Engineer: The target is a putative transcriptional regulator from Nitrososphaerota: METEFEKEARTRNHVECQVDEIWSVLGKTWALLILKKLSESKSTRFNEIKKAIPMISNTVLSERLRDLEDNGLITKKIYAQVPIRVEYSITKHTQDLGKILRHLDKWVEQRKKPTKKR

The starting design is a 66-residue minibinder: SLTPAERRIALDDQIDHFKREADRSDSPRIKRLARLTLAARRAGDTRRAFRAFIYLFFALLDEAQQ

In silico complex, binder last:
């Protein structure tokens, strides 16, 4: 049964940009560590990520990778071979996000500093 | 769902992990973002700590790729 608060949250999520969803995905346990591991190589396999984060379960890793892919932060590449090889990489959008955050951080800092006076 | 051991790796543990990288950086921005993240954590302001940590994380990511 959906509460009044949950209805309002769902409506806002439907009408507004999905920026809040990106923040939600990044805030889930392991999401940032997965992105860091993927940033260290051109591409990375599922088991290589597990080795870098040994406490993560297969189920949670799968869920995080799906969330990250659904939000355009990583891409999955499937090589048609036997056995099938699947590799994950960060996207250019993820790299661009870092640049956007850098510019936003700079803009915010400039508002906090007093105007220079003579 | 996460096991109890996995839940012990919380935002605080991730901040501490990346703080070591921030301490090694010569970037004034990275050092400042690390200080802001830690100050928000000390104040118990989890939302501010997470937001500051996101900025710190991506700053470290950019530095490592260059």

How does it sit?

Analyst: The binder's third helix lays F50, F53, I54, Y55, F57 and F58 across a largely hydrophobic target surface that includes L26, L32, L35 and L101. From helix 1, Q14 meets target L33, while F18 and E21 meet target K36. From helix 2, R29 and R32 form salt bridges with target D105. All structures and outcomes here come from computation, not from measurement.

Engineer: Binder A5, in helix 1, has no lasting contact with the target. Does A5D improve, impair or maintain binding?

Analyst: It is predicted to maintain it. Aspartate makes no steady contact either, which probably explains the tolerance. The start remains the working design.

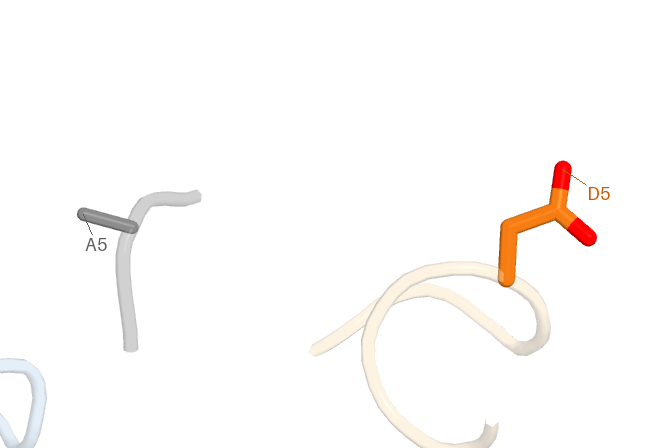
A5D, with the old binder laid onto the new pose, the old side chain gray and the new one orange; target residues, otherwise blue, are too distant to be drawn. Each close-up shows one of several predicted models, with close polar atoms joined by dashes; the text goes by what most predictions agree on, which may be fewer bonds.

Engineer: I9, in the same helix, rests against target M55. Is I9A worth synthesizing for tighter binding?

Analyst: Probably not; predicted binding looks unchanged. The M55 contact disappears, as does binder R29's packing against target D105, so neither seems essential.

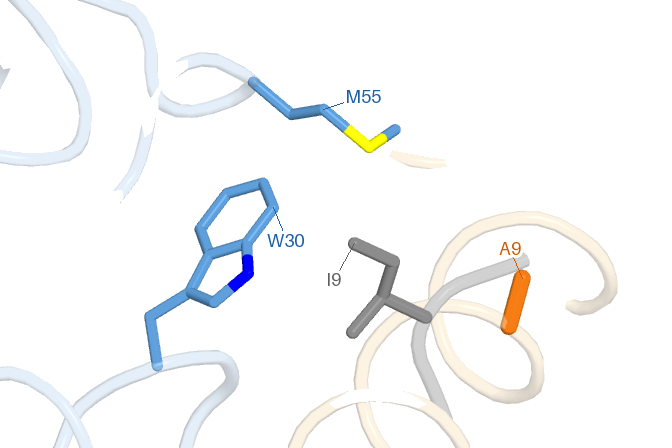
I9A with target W30 and M55.

Engineer: Q65, at the end of helix 3, grazes target S39, I90 and Q95. What happens to affinity with Q65D?

Analyst: Predicted affinity holds steady. Aspartate finds no stable partner. Elsewhere, binder A10, F50 and L61 gain contacts while L2 and Q14 lose theirs, shifts that may cancel out.

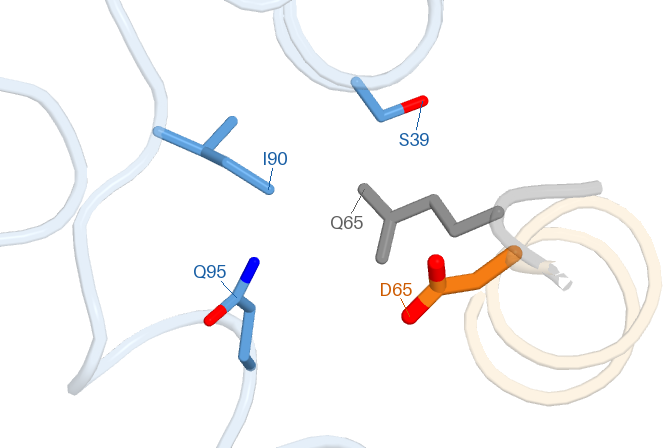
Q65D with target S39, I90 and Q95.

Engineer: R29, in helix 2, lies against target R102 and pairs with D105. How would you estimate the effect of R29W?

Analyst: It is expected to impair binding. The mutant has no reliable placement, so its contacts are unknown, but tryptophan cannot form that salt bridge, which is the likely cost.

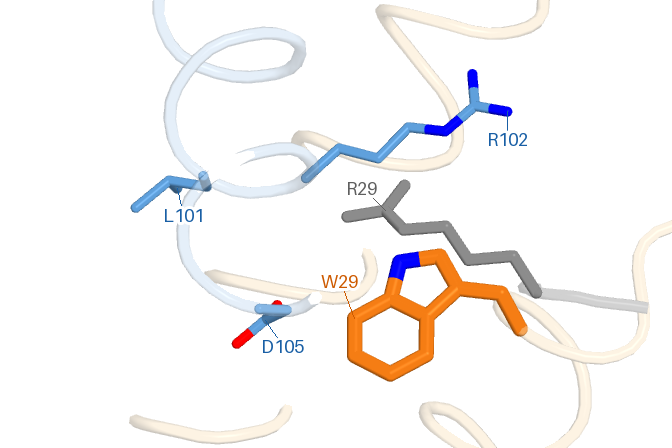
R29W with target L101, R102 and D105.

Engineer: F57, in helix 3, nestles among target L32, L35 and K36. Is F57H worth making?

Analyst: No, it is predicted to bind far worse, and its position on the target becomes uncertain. The smaller, more polar histidine probably suits the leucines and the lysine's carbon chain poorly.

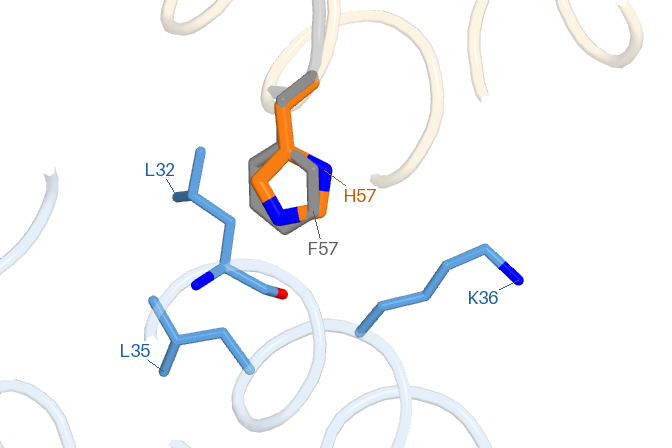
F57H laid onto the earlier design's pose, with target L32, L35 and K36.

Engineer: F18, in helix 1, also leans on target K36. What does F18W do to affinity?

Analyst: Computed affinity falls, and no trustworthy arrangement emerges. Both side chains are aromatic, so the larger ring may simply not fit.

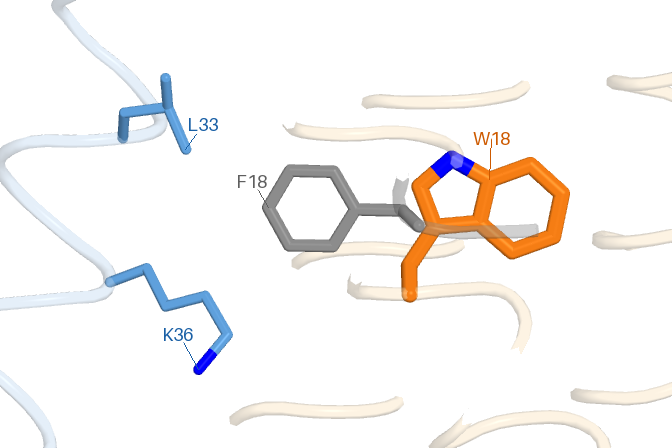
F18W with target L33 and K36.

Engineer: D62, in helix 3, only brushes target G98 and K99. Does D62L help, hurt or maintain binding?

Analyst: The prediction is that it maintains it. Leucine settles against target K99 and R102, but that packing may merely offset the loss of a negative charge near those basic residues.

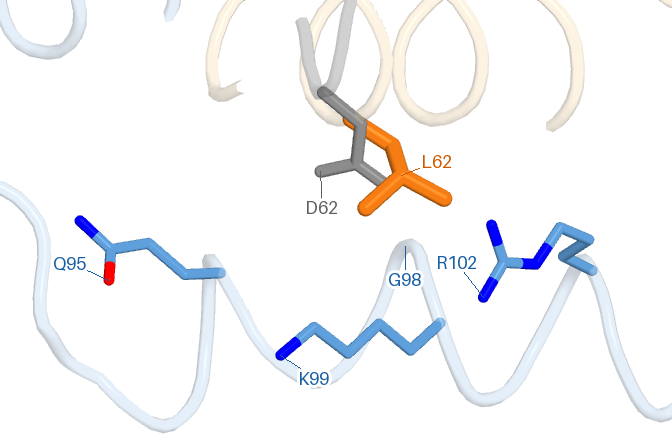
D62L with target Q95, G98, K99 and R102.

Engineer: Back at binder I9, which touches target M55, would I9R be worth synthesizing?

Analyst: Probably not; modelled binding is about the same. Arginine, like alanine, holds no steady contact, suggesting that this position contributes little.

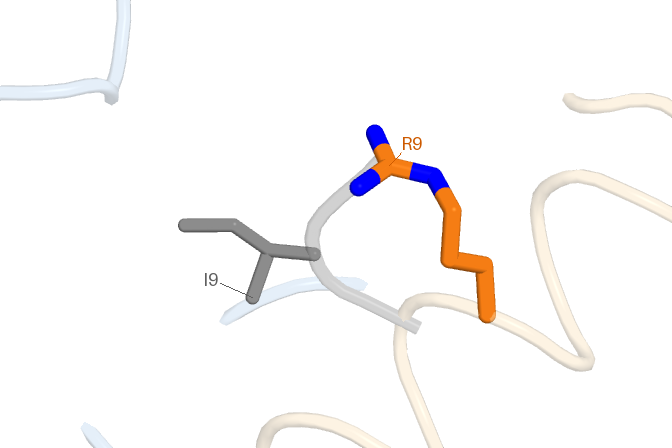
I9R, with the old binder laid onto the new pose and no target residue near enough to draw.

Engineer: E21, in helix 1, forms a salt bridge with target K36. What happens to affinity with E21K?

Analyst: Predicted affinity falls sharply, and the binder cannot be placed with confidence. Reversing the charge probably turns attraction to K36 into repulsion.

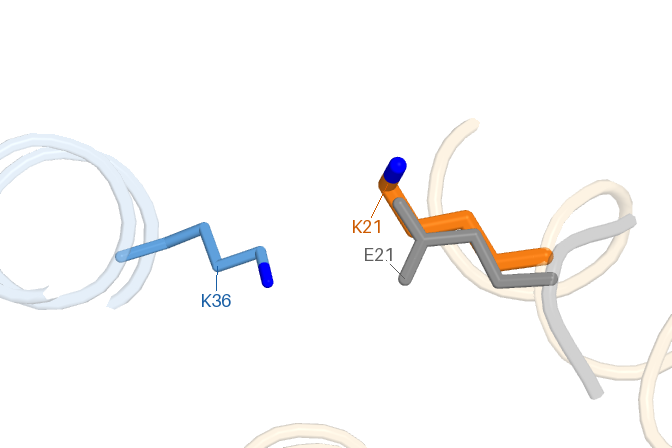
E21K with target K36.

Engineer: L61, in helix 3, just skims target S39. What is your estimate for L61W?

Analyst: It is predicted to impair binding. The geometry is too uncertain to show why, though tryptophan may be too bulky for the space.

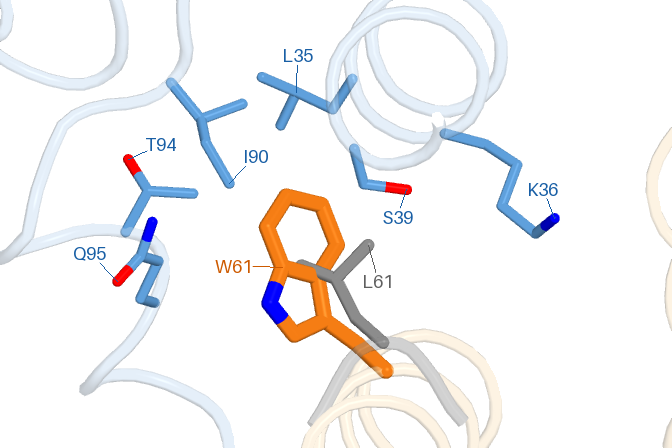
L61W with target residues including L35, S39, I90 and T94.

Engineer: Q14, in helix 1, sits against target L33. Is Q14V a candidate for tighter binding?

Analyst: No, it is expected to bind far worse. There is no dependable pose to inspect, but the short, branched valine may lack the reach and hydrogen-bonding ability needed here. The working design is still the start.

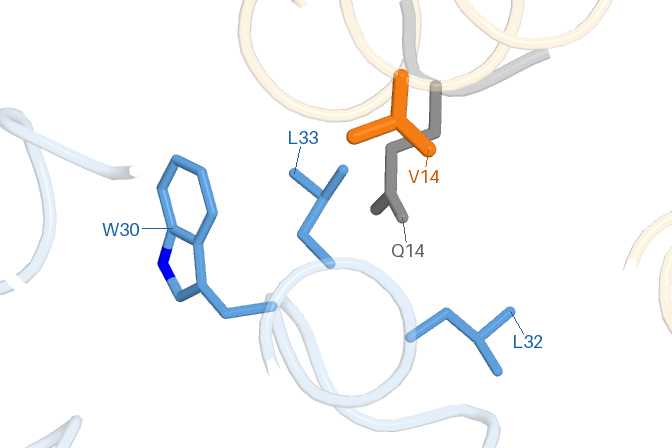
Q14V laid onto the earlier design's pose, with target W30, L32 and L33.

Engineer: Its neighbor D13 has no consistent target contact. How does affinity respond to D13T?

Analyst: Predicted affinity rises greatly. Threonine meets W30 in a target loop, and binder D62 gains packing against target R102. A neutral side chain with a methyl group probably suits the tryptophan ring better than a carboxylate does. This mutant becomes the working design.

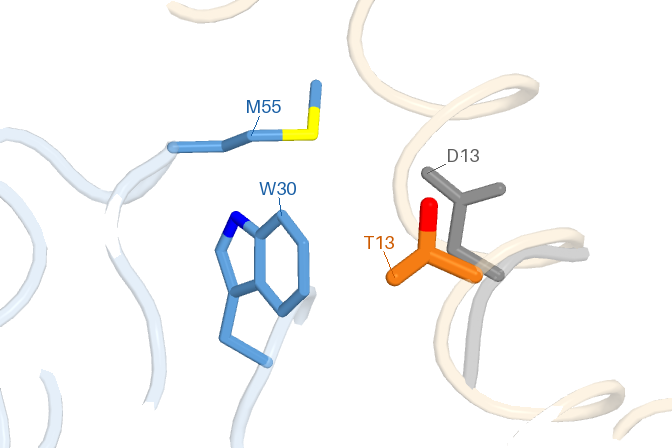
D13T, with the old binder laid onto the new pose, beside target W30 and M55.

Engineer: In that design, F50 in helix 3 lies over target G27. Does F50T improve, impair or maintain binding?

Analyst: It is predicted to improve it. Threonine touches the same glycine, so the contacts don't explain the gain; perhaps a smaller residue sits more easily against the backbone there. F50T joins D13T in the working design.

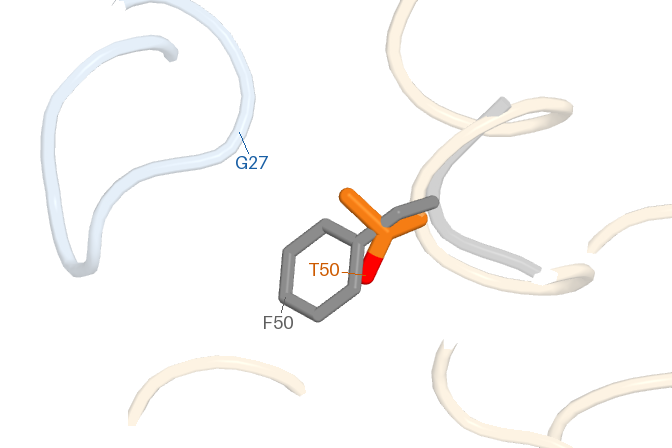
F50T with target G27.

Engineer: Y55, in helix 3, now rests on target L101. Is Y55R worth making?

Analyst: Probably not; computed binding looks unchanged. Arginine exchanges that packing for a salt bridge with target D105, apparently an even trade. Tyrosine stays.

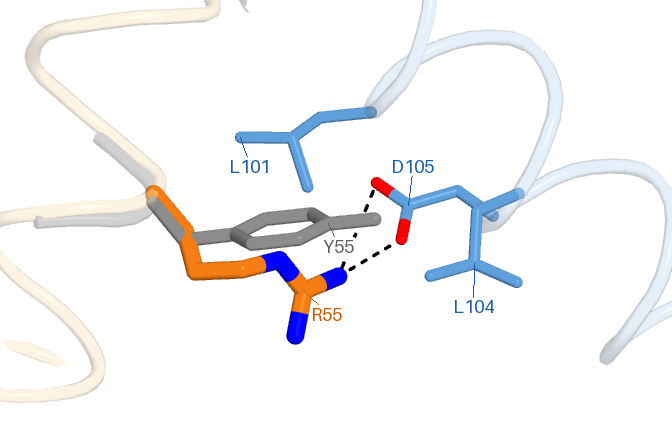
Y55R with target L101, L104 and D105.

Engineer: F58, in helix 3, is surrounded by target L26, T94, L97, G98 and L101. What happens to affinity with F58Y?

Analyst: Modelled affinity falls steeply. Tyrosine keeps the same neighbors, so lost contacts are not the explanation. Its hydroxyl is probably costly to bury in this mostly nonpolar pocket. Phenylalanine stays.

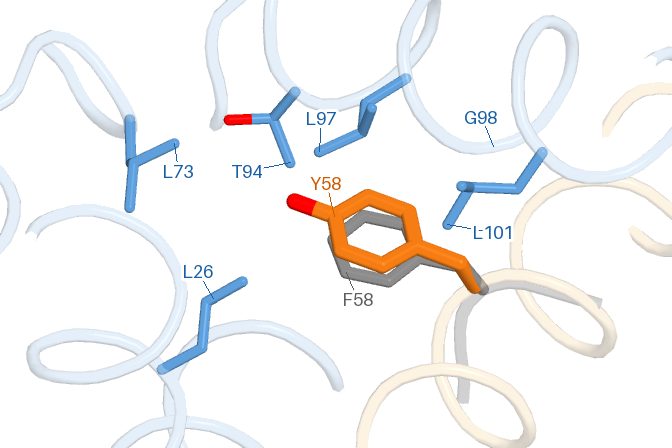
F58Y with target L26, L73, T94, L97, G98 and L101.

Engineer: F53, in the same helix, contacts target L32. What do you estimate for F53I?

Analyst: It is expected to improve binding. Isoleucine keeps the L32 contact, while binder A10 now meets target T29, binder Q14 hydrogen-bonds to the L32 backbone, and binder E21 adds packing against target K36. The smaller side chain may let helix 1 settle closer. The working design becomes D13T/F50T/F53I.

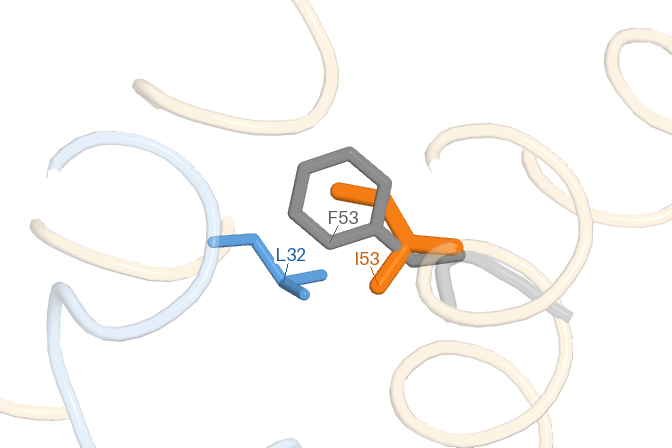
F53I with target L32.

Engineer: Binder D62 now lies against target G98 and R102, with a salt bridge to the arginine. Is D62E worth synthesizing?

Analyst: Probably not; predicted binding is much the same. Glutamate keeps the bridge, which may be why, and touches target K99 in place of G98. Binder R51 gains contact with target W23, and binder L61 leaves target T94. Binder E21 loses its packing against target K36 but also escapes the like charge of target E40. Aspartate stays.

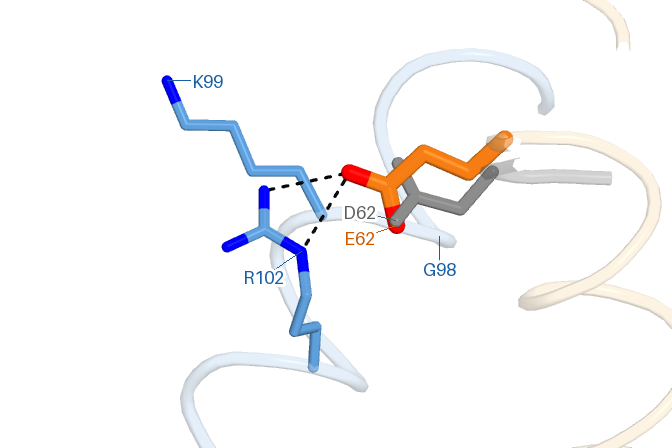
D62E with target G98, K99 and R102.

Engineer: Binder Y55 now touches target W23 as well as L101. What does Y55R do to affinity in this setting?

Analyst: Computed affinity again holds steady. Arginine gives up the packing and pairs with target D105, while binder R32 loses its own bridge to that residue. The arginines may be competing for a partner. The swap is not kept.

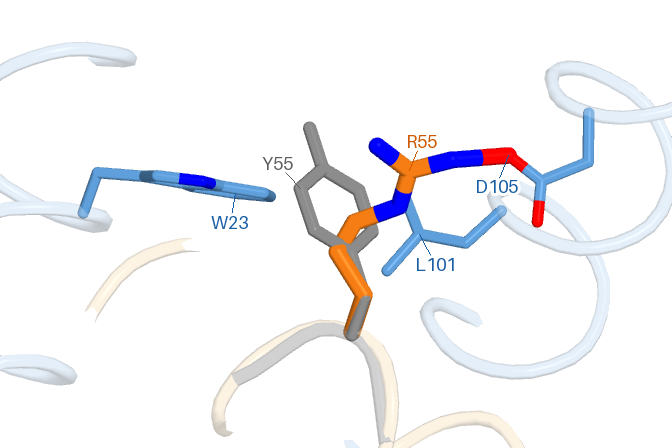
Y55R with target W23, L101 and D105.

Engineer: R7, in helix 1, makes glancing contact with target T29. Does R7E strengthen, weaken or maintain binding?

Analyst: It is predicted to maintain it. Glutamate's contact with T29 is just as faint, so charge seems to matter little here. Arginine stays.

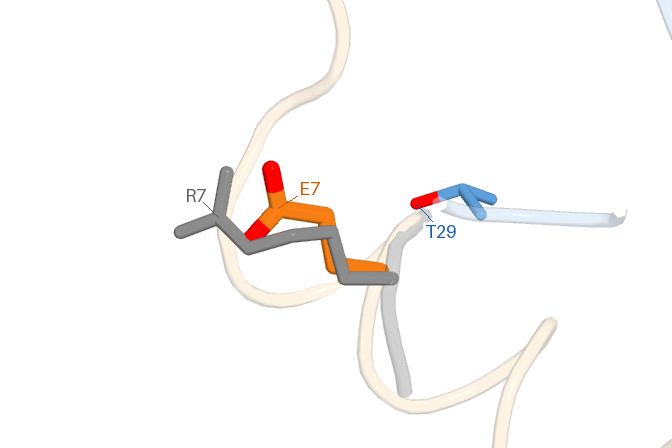
R7E with target T29.

Engineer: Which design comes out best overall?

Analyst: D13T/F50T/F53I, which has a confidently modelled interface and is predicted to bind far better than the start. Its sequence is: SLTPAERRIALDTQIDHFKREADRSDSPRIKRLARLTLAARRAGDTRRATRAIIYLFFALLDEAQQ

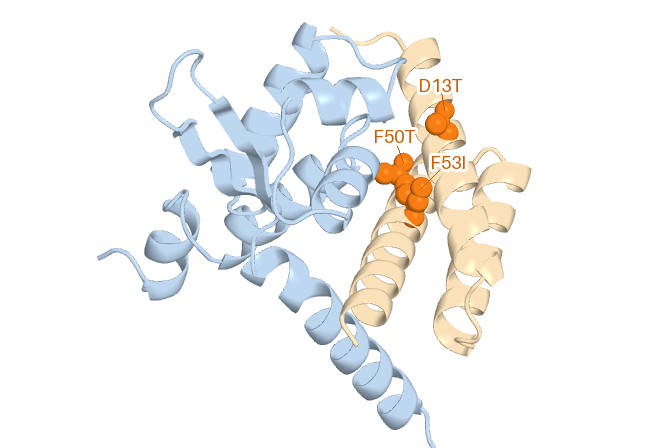
The whole final complex, with the target pale blue, the binder pale orange and the side chains changed by D13T/F50T/F53I as orange spheres.

Engineer: What does this target want from a binder?

Analyst: The predictions favor a hydrophobic center on helix 3, with binder F57 against target L32, L35 and K36, and binder F58 in the pocket lined by target L26, L97 and L101. Beside these, they favor smaller side chains over phenylalanine: threonine at 50 over target G27 and isoleucine at 53 against target L32.

On helix 1, they favor threonine at 13 against target W30, phenylalanine at 18, and glutamine at 14, which in the best design hydrogen-bonds to the backbone of target L32 and L33. They also favor complementary charges, with binder E21 facing target K36 and binder R29 facing target D105.

Binder positions 5, 7, 9, 55, 62 and 65 tolerate the swaps tried, with no predicted gain. The predictions argue against more polar rings at 57 or 58, tryptophan at 18, 29 or 61, valine at 14, and a positive charge at 21.